# Editing a Helical Minibinder Against a BrnT Family Toxin

## The starting design and how it sat

The target was a BrnT family toxin from bacteria, shown as a sequence that may be one domain of the protein. BrnT proteins are the toxin half of bacterial toxin–antitoxin pairs.

Target sequence: MNLIYNGFEWDKGNTDKSFLKHGVSCEEAEQIFGLDPFIFEDSKHSTLQEKRFIALGETISAKLLFIAFTLRKNLLRIISARPMSQKERTWHENQRKKESF

The binder was an 83-residue minibinder, built largely from helices.

Starting binder sequence: MMSAADRRLQEELIAELERAIAEARNSQERNIYEQLLIIAQQGLSGEHLARGRAFLREYRRTRSPEAKRELGRFVRIMRRRLQ

Modelled complex:
Amino acid sequence: MNLIYNGFEWDKGNTDKSFLKHGVSCEEAEQIFGLDPFIFEDSKHSTLQEKRFIALGETISAKLLFIAFTLRKNLLRIISARPMSQKERTWHENQRKKESF
Amino acid sequence: MMSAADRRLQEELIAELERAIAEARNSQERNIYEQLLIIAQQGLSGEHLARGRAFLREYRRTRSPEAKRELGRFVRIMRRRLQ
Repeated sequence: MNLIYNGFEWDKGNTDKSFLKHGVSCEEAEQIFGLDPFIFEDSKHSTLQEKRFIALGETISAKLLFIAFTLRKNLLRIISARPMSQKERTWHENQRKKESF
Repeated sequence: MMSAADRRLQEELIAELERAIAEARNSQERNIYEQLLIIAQQGLSGEHLARGRAFLREYRRTRSPEAKRELGRFVRIMRRRLQ
């Protein structure tokens, strides 16, 4: 899925949330979106007013993250960012294991 | 051992990346360009140097989501191989 956005939306409601809860900084969370993450719509949490998405990807330091986010106008708003679970890491590596150039 | 042609391609890519970094529109662009710069400086085959330059040029030309994904994918894969 190709995302179209012109930056990230940060405010007091989400800036420190993932760091305090999971040790994932805003900078780390932003990184995965430039490194070809897997992206899914989260139909369970989507509403008619606001679709929610999940990204599975890695940071510059190869830290594996699960990120819940939404798109507001042309900005990406991270709702939460955490390390992947073991099941998520296994799935992610299976999708990546045949990549080459 | 790097051929003269490969060294020239490496130097050209490094110069292009330094300009791209200076002109980056946001932190995400800057981060990806900086990562490709590090990878190119650590050494890539001539084939990978040529591909990296092509992905960089296509992204800078179009700014399309597809070109962004391909550049990011290349950086991710190359970084993993050099670690």

Every structure and every binding outcome described here was computed by a model; none was measured at the bench.

In the starting model, helices 2 and 4 of the binder did most of the work. From helix 2, Gln28 hydrogen-bonded to the target's Tyr5 and to the backbone of its Glu30, while Ile32 lay against target Gly34 and Leu35. From helix 4 came a run of arginines. Arg76 formed salt bridges with target Asp36 and Glu99, Arg73 paired with Glu99, and Arg79 and Arg80 both paired with Glu58. Lys68 hydrogen-bonded to Tyr5. Several binder residues, Ile77 among them, also touched Phe101 at the target's C-terminal end.

Each step below tried its edits on the working design, meaning the best design up to that point.

## Step 1: I32V and R73L

With I32V and R73L together, the binder's hold on the target was predicted to loosen greatly, and the working design stayed as it was. Ile32 had rested on target Gly34 and Leu35, and Arg73 had touched Asp36 and Phe101 while pairing with Glu99. The model gave no trustworthy placement for the variant, so its contacts cannot explain the result. One plausible factor is that leucine carries no charge to offer Glu99.

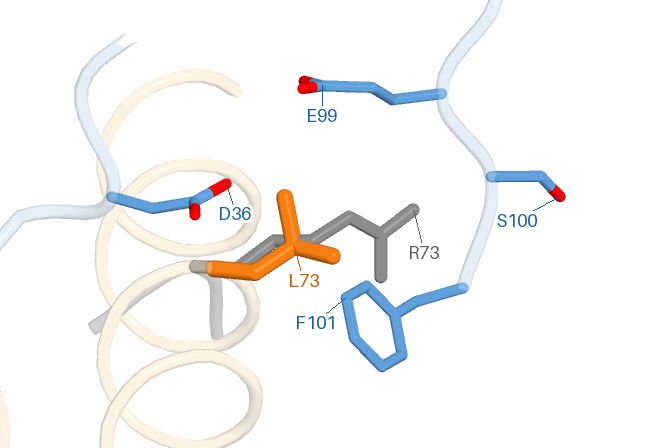
Close-up of R73L, with the old side chain in gray, the new one in orange and the target's Asp36, Glu99, Ser100 and Phe101 in blue. Dashes in these pictures mark polar contacts in a single prediction; the description keeps to bonds found in a majority of the models.

## Step 2: Q28N

Scoring Q28N suggested essentially unchanged binding to the target, and the working design kept Gln28. Asparagine is the same kind of amide on a shorter side chain. It held the hydrogen bond to the backbone of target Glu30 but gave up the one to Tyr5 and the contact with Gly34. Arg80 also lost its salt bridge with target Glu93. The bond that survived may have been enough to keep the prediction level.

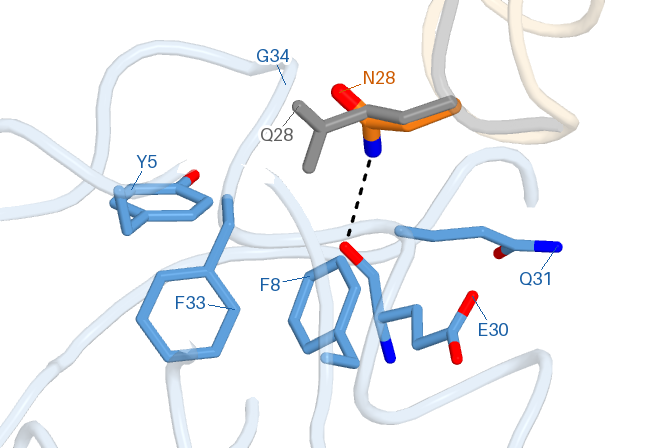
Close-up of Q28N with target residues Tyr5, Glu30 and Gly34 among those drawn.

## Step 3: I32A and F74W

When I32A and F74W were applied to the binder, predicted binding went down sharply, and neither was kept. Ile32 had covered target Gly34 and Leu35; alanine made only slight contact with Gly34. Trp74 still lay against Phe101, as Phe74 had. Elsewhere, Gln28 lost its contacts with Glu30 and Gly34, and Arg79 came away from Ile60. The smaller side chain at 32 probably left nonpolar surface uncovered, though the pair does not isolate that edit.

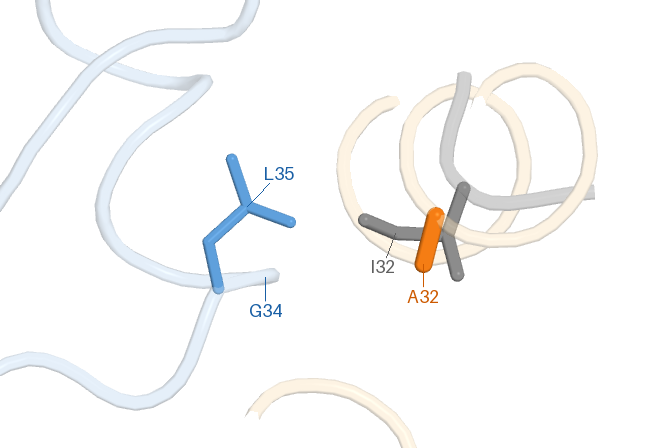
Close-up of I32A with target residues Gly34 and Leu35.

## Step 4: I77K

It seemed from the model that the I77K variant bound the target far less strongly than the working design, so Ile77 stayed. Ile77 had sat against target Glu99 and Phe101. Lys77 kept to Glu99 and hydrogen-bonded to its backbone, but lost Phe101, as did Arg51 and Phe55. Ile32 also lost Leu35. A new salt bridge between Arg73 and target Asp36 did not make up for this. The likely reason is that a charged side chain is a poor partner for an aromatic, nonpolar neighbor.

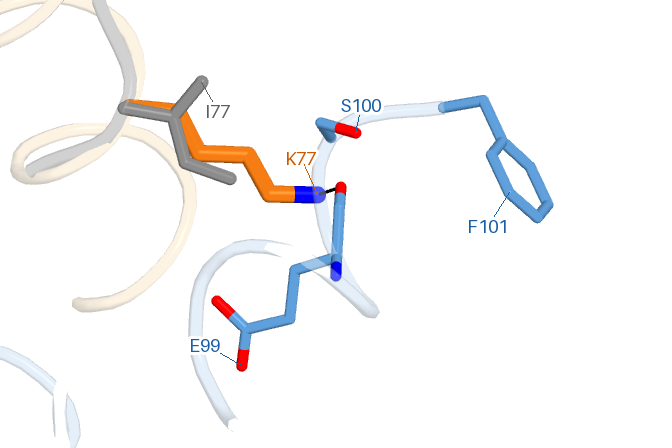
Close-up of I77K with target residues Glu99, Ser100 and Phe101.

## Step 5: K68L

The K68L variant's affinity for the target was estimated to be lower than that of the working design, which kept Lys68. This lysine had hydrogen-bonded to target Tyr5, and Leu68 found no lasting contact at all. Gln28 also lost its bond to the backbone of Glu30, and Ile32 its contact with Leu35. Leucine's side chain cannot hydrogen-bond, which probably explains much of the loss.

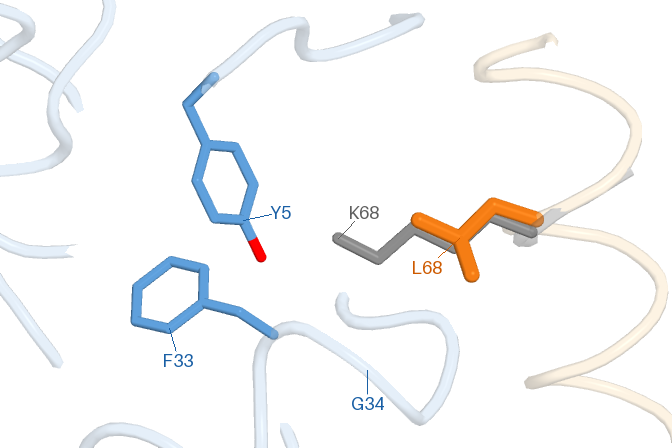
Close-up of K68L with target residues Tyr5, Phe33 and Gly34.

## Step 6: K68R and R76Y

With K68R and R76Y, the hold of the binder on the target was predicted to loosen greatly, and both were dropped. Lys68 had its bond to Tyr5. Arg76 was a hub: it paired with target Asp36 and Glu99, hydrogen-bonded to the backbone of Leu35, and touched Glu58 and Arg96, the last a neighbor of like charge. The variant's pose could not be trusted, so no new contacts can be read. Tyrosine's lack of a positive charge among those acidic residues is a reasonable suspect, but the two edits were not separated.

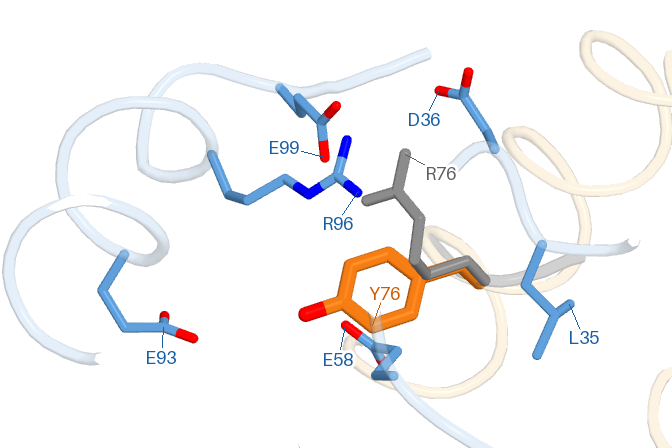
Close-up of R76Y, the variant laid onto the earlier design's pose, with target residues Asp36, Glu58, Arg96 and Glu99 among those drawn.

## Step 7: R79M

Scoring R79M suggested better binding to the target, and Met79 was carried into the working design. Arg79 had paired with target Glu58, hydrogen-bonded to the backbone of Thr59 and Ile60, and touched Ile60. Met79 rested on Leu35 and Ile60 instead. Neighboring Arg80 picked up the hydrogen bonds to the backbone of Thr59 and Ile60, though it lost Glu93. The gain probably reflects a nonpolar side chain meeting nonpolar residues while Arg80 covered the polar role.

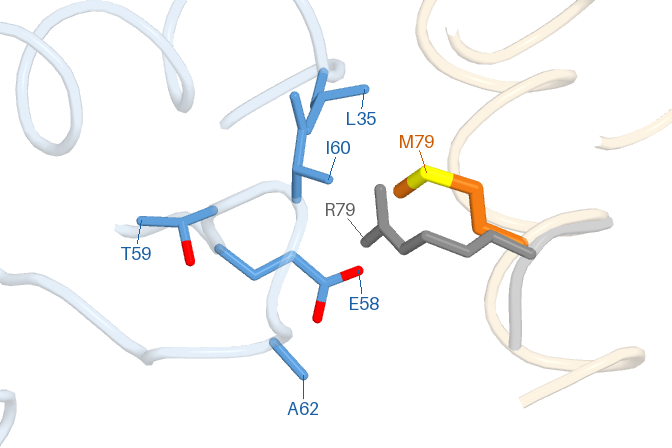
Close-up of R79M with target residues Leu35, Glu58, Thr59, Ile60 and Ala62.

## Step 8: Q35L and R80M

When Q35L and R80M were applied to the binder, predicted binding went down sharply, and the working design was left alone. At binder position 35, leucine kept the contact with target Ile60 that glutamine had made. At 80 the change was larger. Arg80 had paired with Glu58, bonded to the backbone of Thr59 and Ile60, and lain against Ala62; Met80 only grazed Glu58. Met79 also lost the target's Leu35. Methionine cannot form a salt bridge, which may be the main cost, though the edits came together.

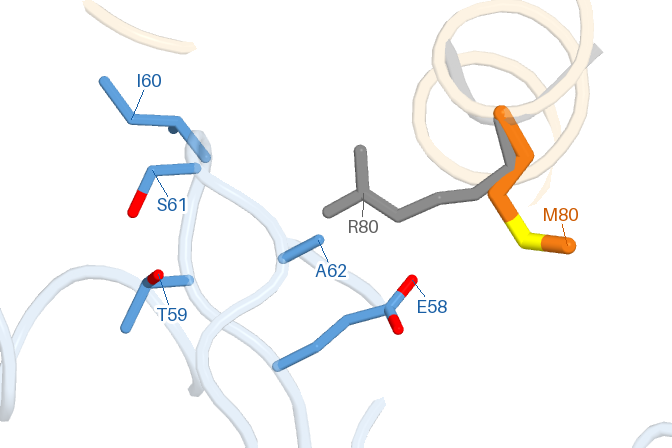
Close-up of R80M with target residues Glu58, Thr59, Ile60, Ser61 and Ala62.

## Step 9: H48N and M79F

It seemed from the model that the variant with H48N and M79F bound the target less strongly than the working design, and neither edit was kept. His48, on helix 3, had hydrogen-bonded to the backbone of target Phe101 and rested on its side chain; Asn48 made no steady contact. Phe79 stayed on Ile60 but lost Leu35. Gln28 gained Tyr5 and Val75 gained Leu35, while Gln28 lost Glu30 and Ile32 lost Leu35. The contacts lost at both edited positions may each have contributed.

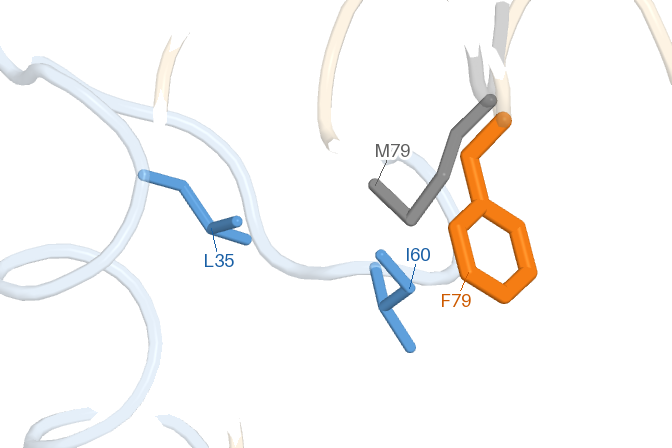
Close-up of M79F with target residues Leu35 and Ile60.

## Step 10: Q35Y and M79L

The affinity of the variant with Q35Y and M79L was estimated to be higher than that of the working design, and both edits were carried forward. Gln35 had touched only target Ile60, whereas Tyr35 lay against Gln31, Gly34, Leu35 and Ile60. Leu79 kept methionine's two partners, Leu35 and Ile60. Asn26 now met Asn6, Gln28 met Tyr5, and Asn31 hydrogen-bonded to Glu30, although Gln28 lost Glu30 and Gly34, and Ile32 lost Gly34. The larger aromatic side chain at 35 probably helped, but the pair shares the credit.

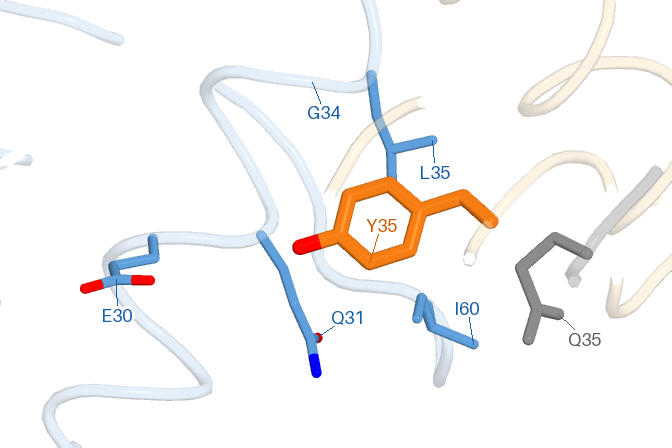
Close-up of Q35Y with target residues Glu30, Gln31, Gly34, Leu35 and Ile60.

## Step 11: N26I and R69Q

With N26I and R69Q, the hold of the binder on the target was predicted to be about unchanged, and the working design kept Asn26 and Arg69. Asn26, in a loop, had hydrogen-bonded to the backbone of target Asn6; Ile26 kept only the packing there. Arg69 had rested on Asp36, while Gln69 hydrogen-bonded to both Asn2 and Asp36. Gln28 also gained a bond to the backbone of Tyr5. The polar contacts lost and won may roughly have cancelled.

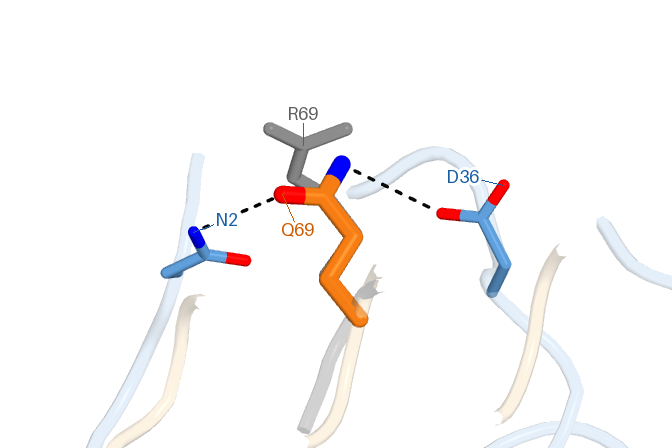
Close-up of R69Q with target residues Asn2 and Asp36.

## Step 12: Y35E and R69A

Scoring Y35E and R69A together suggested far poorer binding to the target, so Tyr35 and Arg69 remained. Tyr35 had its four partners, Gln31, Gly34, Leu35 and Ile60, and Arg69 lay against Asp36. The model reached no dependable pose, so the new contacts are unknown. A charged glutamate is probably ill suited to the nonpolar Leu35 and Ile60, but the share owed to R69A cannot be told.

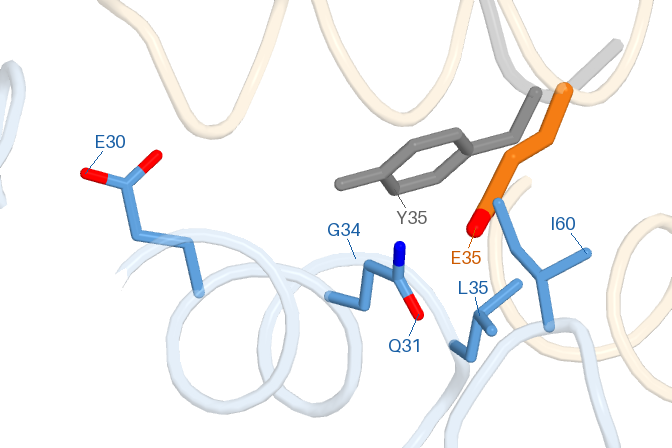
Close-up of Y35E, the variant laid onto the earlier design's pose, with target residues Glu30, Gln31, Gly34, Leu35 and Ile60.

## Step 13: N26I and K68R

When N26I and K68R were applied to the binder, predicted binding went down, and neither was adopted. Ile26 again touched Asn6 without the hydrogen bond to its backbone. Lys68 had bonded to Tyr5; Arg68 made only slight contact with Leu3. Asn31 lost its bond to Glu30, while Ile32 regained Gly34. The likely cause is polar contacts lost without replacement.

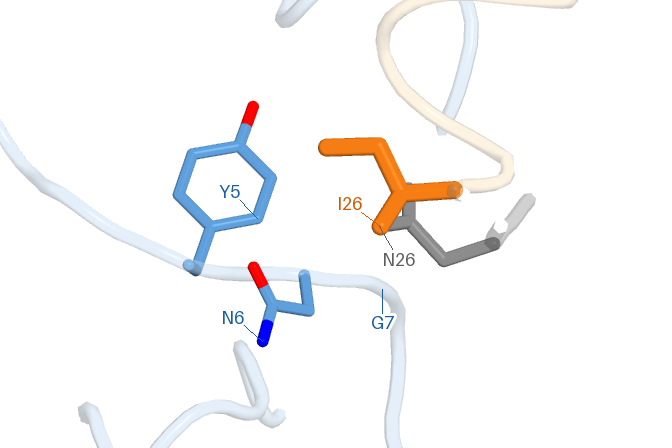
Close-up of N26I with target residues Tyr5, Asn6 and Gly7.

## Step 14: I38E and G72A

It seemed from the model that the variant with I38E and G72A bound the target less strongly than the working design, which was retained. Residue 38 made slight contact with target Ile60 before and after. Ala72 settled on Leu35 and Asp36, which Gly72 had only brushed. Gln28, Ile32 and Arg69 each gained a contact, but the hydrogen bonds from Asn31 to Glu30 and from Lys68 to Tyr5 disappeared. The edited positions do not themselves explain the drop; those two lost bonds may.

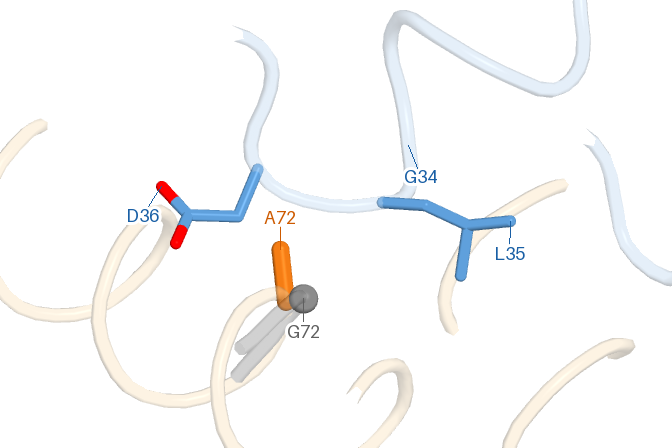
Close-up of G72A with target residues Gly34, Leu35 and Asp36.

## Step 15: K68R and R69Q

The affinity of the variant with K68R and R69Q was estimated to be higher than that of the working design, and both edits were carried forward. Lys68 had hydrogen-bonded to Tyr5; Arg68 bonded to the backbone of Leu3 and lay against Tyr5. Arg69 had rested on Asp36; Gln69 hydrogen-bonded to Asn2 and Asp36. The improvement probably comes from the added polar contacts, with no way to divide it between the two.

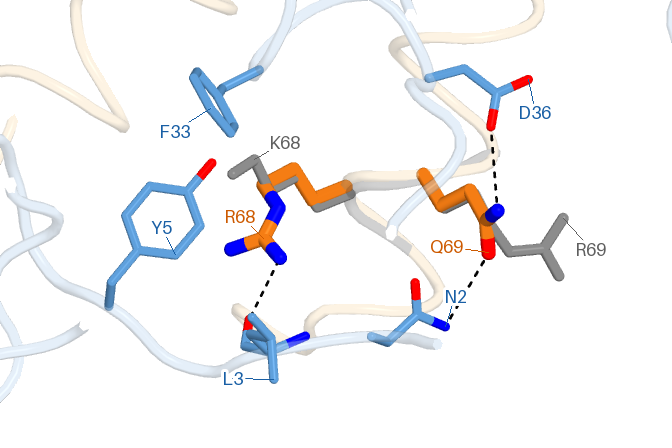
Close-up of K68R and R69Q with target residues Asn2, Leu3, Tyr5, Phe33 and Asp36.

## Step 16: Y35Q and G72A

With Y35Q and G72A, the hold of the binder on the target was predicted to loosen greatly, and the working design kept Tyr35 and Gly72. Gln35 touched only Ile60, where Tyr35 had also met Gln31, Gly34 and Leu35. Ala72 lay against Asp36. Arg80 gained contact with Glu58, but Asn31 lost Glu30 and Arg68 lost Tyr5. Losing the large aromatic side chain is the likeliest cause, though G72A was present too.

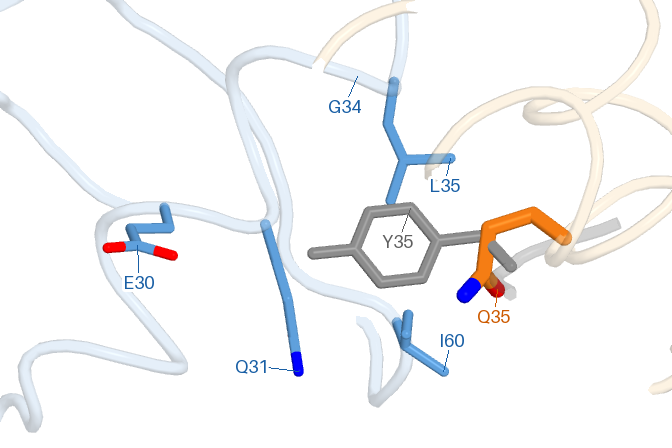
Close-up of Y35Q with target residues Glu30, Gln31, Gly34, Leu35 and Ile60.

## Step 17: Q28R and L79P

Scoring Q28R and L79P together suggested far poorer binding to the target, and both were rejected. Gln28 had rested on Tyr5, and Leu79 on Leu35 and Ile60. In the variant the binder sat differently: Arg28 formed a salt bridge with Glu58, and Pro79 had no steady contact. Proline tends to disrupt helices, and position 79 lies in helix 4, so it is a probable culprit, though not an isolated one.

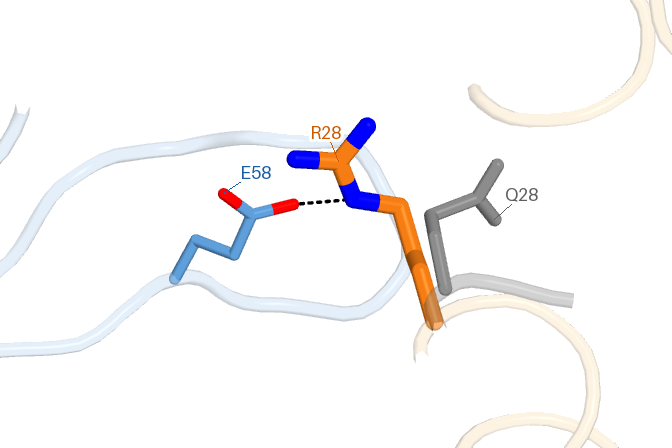
Close-up of Q28R, the old binder laid onto the new pose, with target residue Glu58.

## Step 18: N26V and R68V

When N26V and R68V were applied to the binder, predicted binding went down, and the working design stood. Val26 kept its contact with Asn6 but not the hydrogen bond to its backbone. Val68 only skimmed Ile4, where Arg68 had bonded to the backbone of Leu3 and covered Tyr5. Ser27 and Gln28 gained hydrogen bonds to the target, while Asn31 lost Glu30. Valine's side chain cannot hydrogen-bond, which probably hurt at both positions.

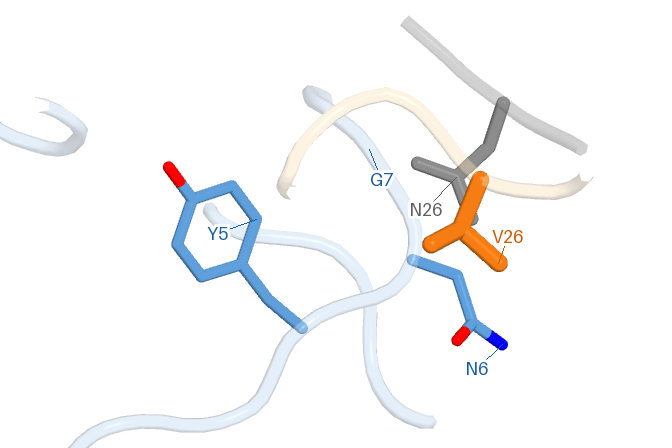
Close-up of N26V with target residues Tyr5, Asn6 and Gly7.

## The final design

The best design overall was the one reached with K68R and R69Q. It differs from the start by Q35Y, K68R, R69Q and R79L, and was predicted to bind far better than the starting design, in a pose the model held with confidence.

Final binder sequence: MMSAADRRLQEELIAELERAIAEARNSQERNIYEYLLIIAQQGLSGEHLARGRAFLREYRRTRSPEARQELGRFVRIMLRRLQ

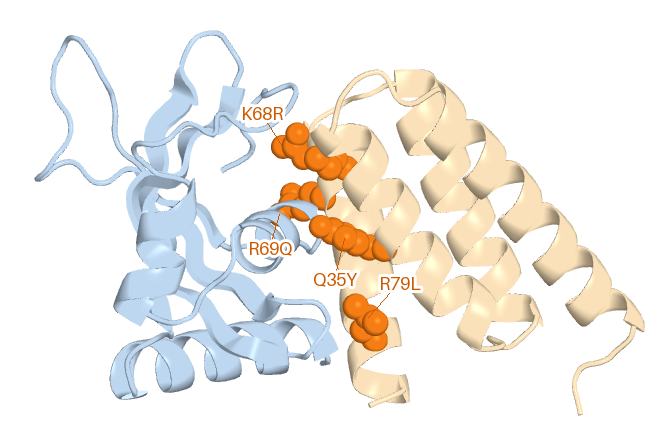
The whole final complex, with the target in pale blue, the binder in pale orange and the side chains that differ from the start as orange spheres.

## What this target wants from a binder

The predictions favor a nonpolar center flanked by polar and charged contacts. Facing the target's Leu35 and Ile60, position 79 favored methionine over arginine on its own evidence, and leucine served well alongside Q35Y. Phenylalanine and proline there appeared only in losing pairs. Position 35 favored tyrosine; glutamine, leucine and glutamate all sat in variants predicted to be far worse, always with a second edit. Ile32 is best left alone, since both smaller replacements came in failing pairs.

Around that center, the target's acidic Asp36, Glu58 and Glu99 favor arginine, above all at 76, with support at 73 and 80, though no replacement at these positions was tested alone. Position 68 needs a side chain that can hydrogen-bond near Leu3 and Tyr5. Leucine was worse by itself, and arginine paid off only beside R69Q. Gln69 reached Asn2 and Asp36 in both variants that carried it, one predicted better and one level. Asn26 is worth keeping for its bond to the backbone of Asn6, while position 28 tolerated asparagine.

The clearest thing to avoid is lysine at 77, which was sharply worse alone, even though the final model no longer lists contacts with Phe101. The predictions also advise against a charge at 35, proline in helix 4, and trading hydrogen-bonding side chains at the rim for purely nonpolar ones.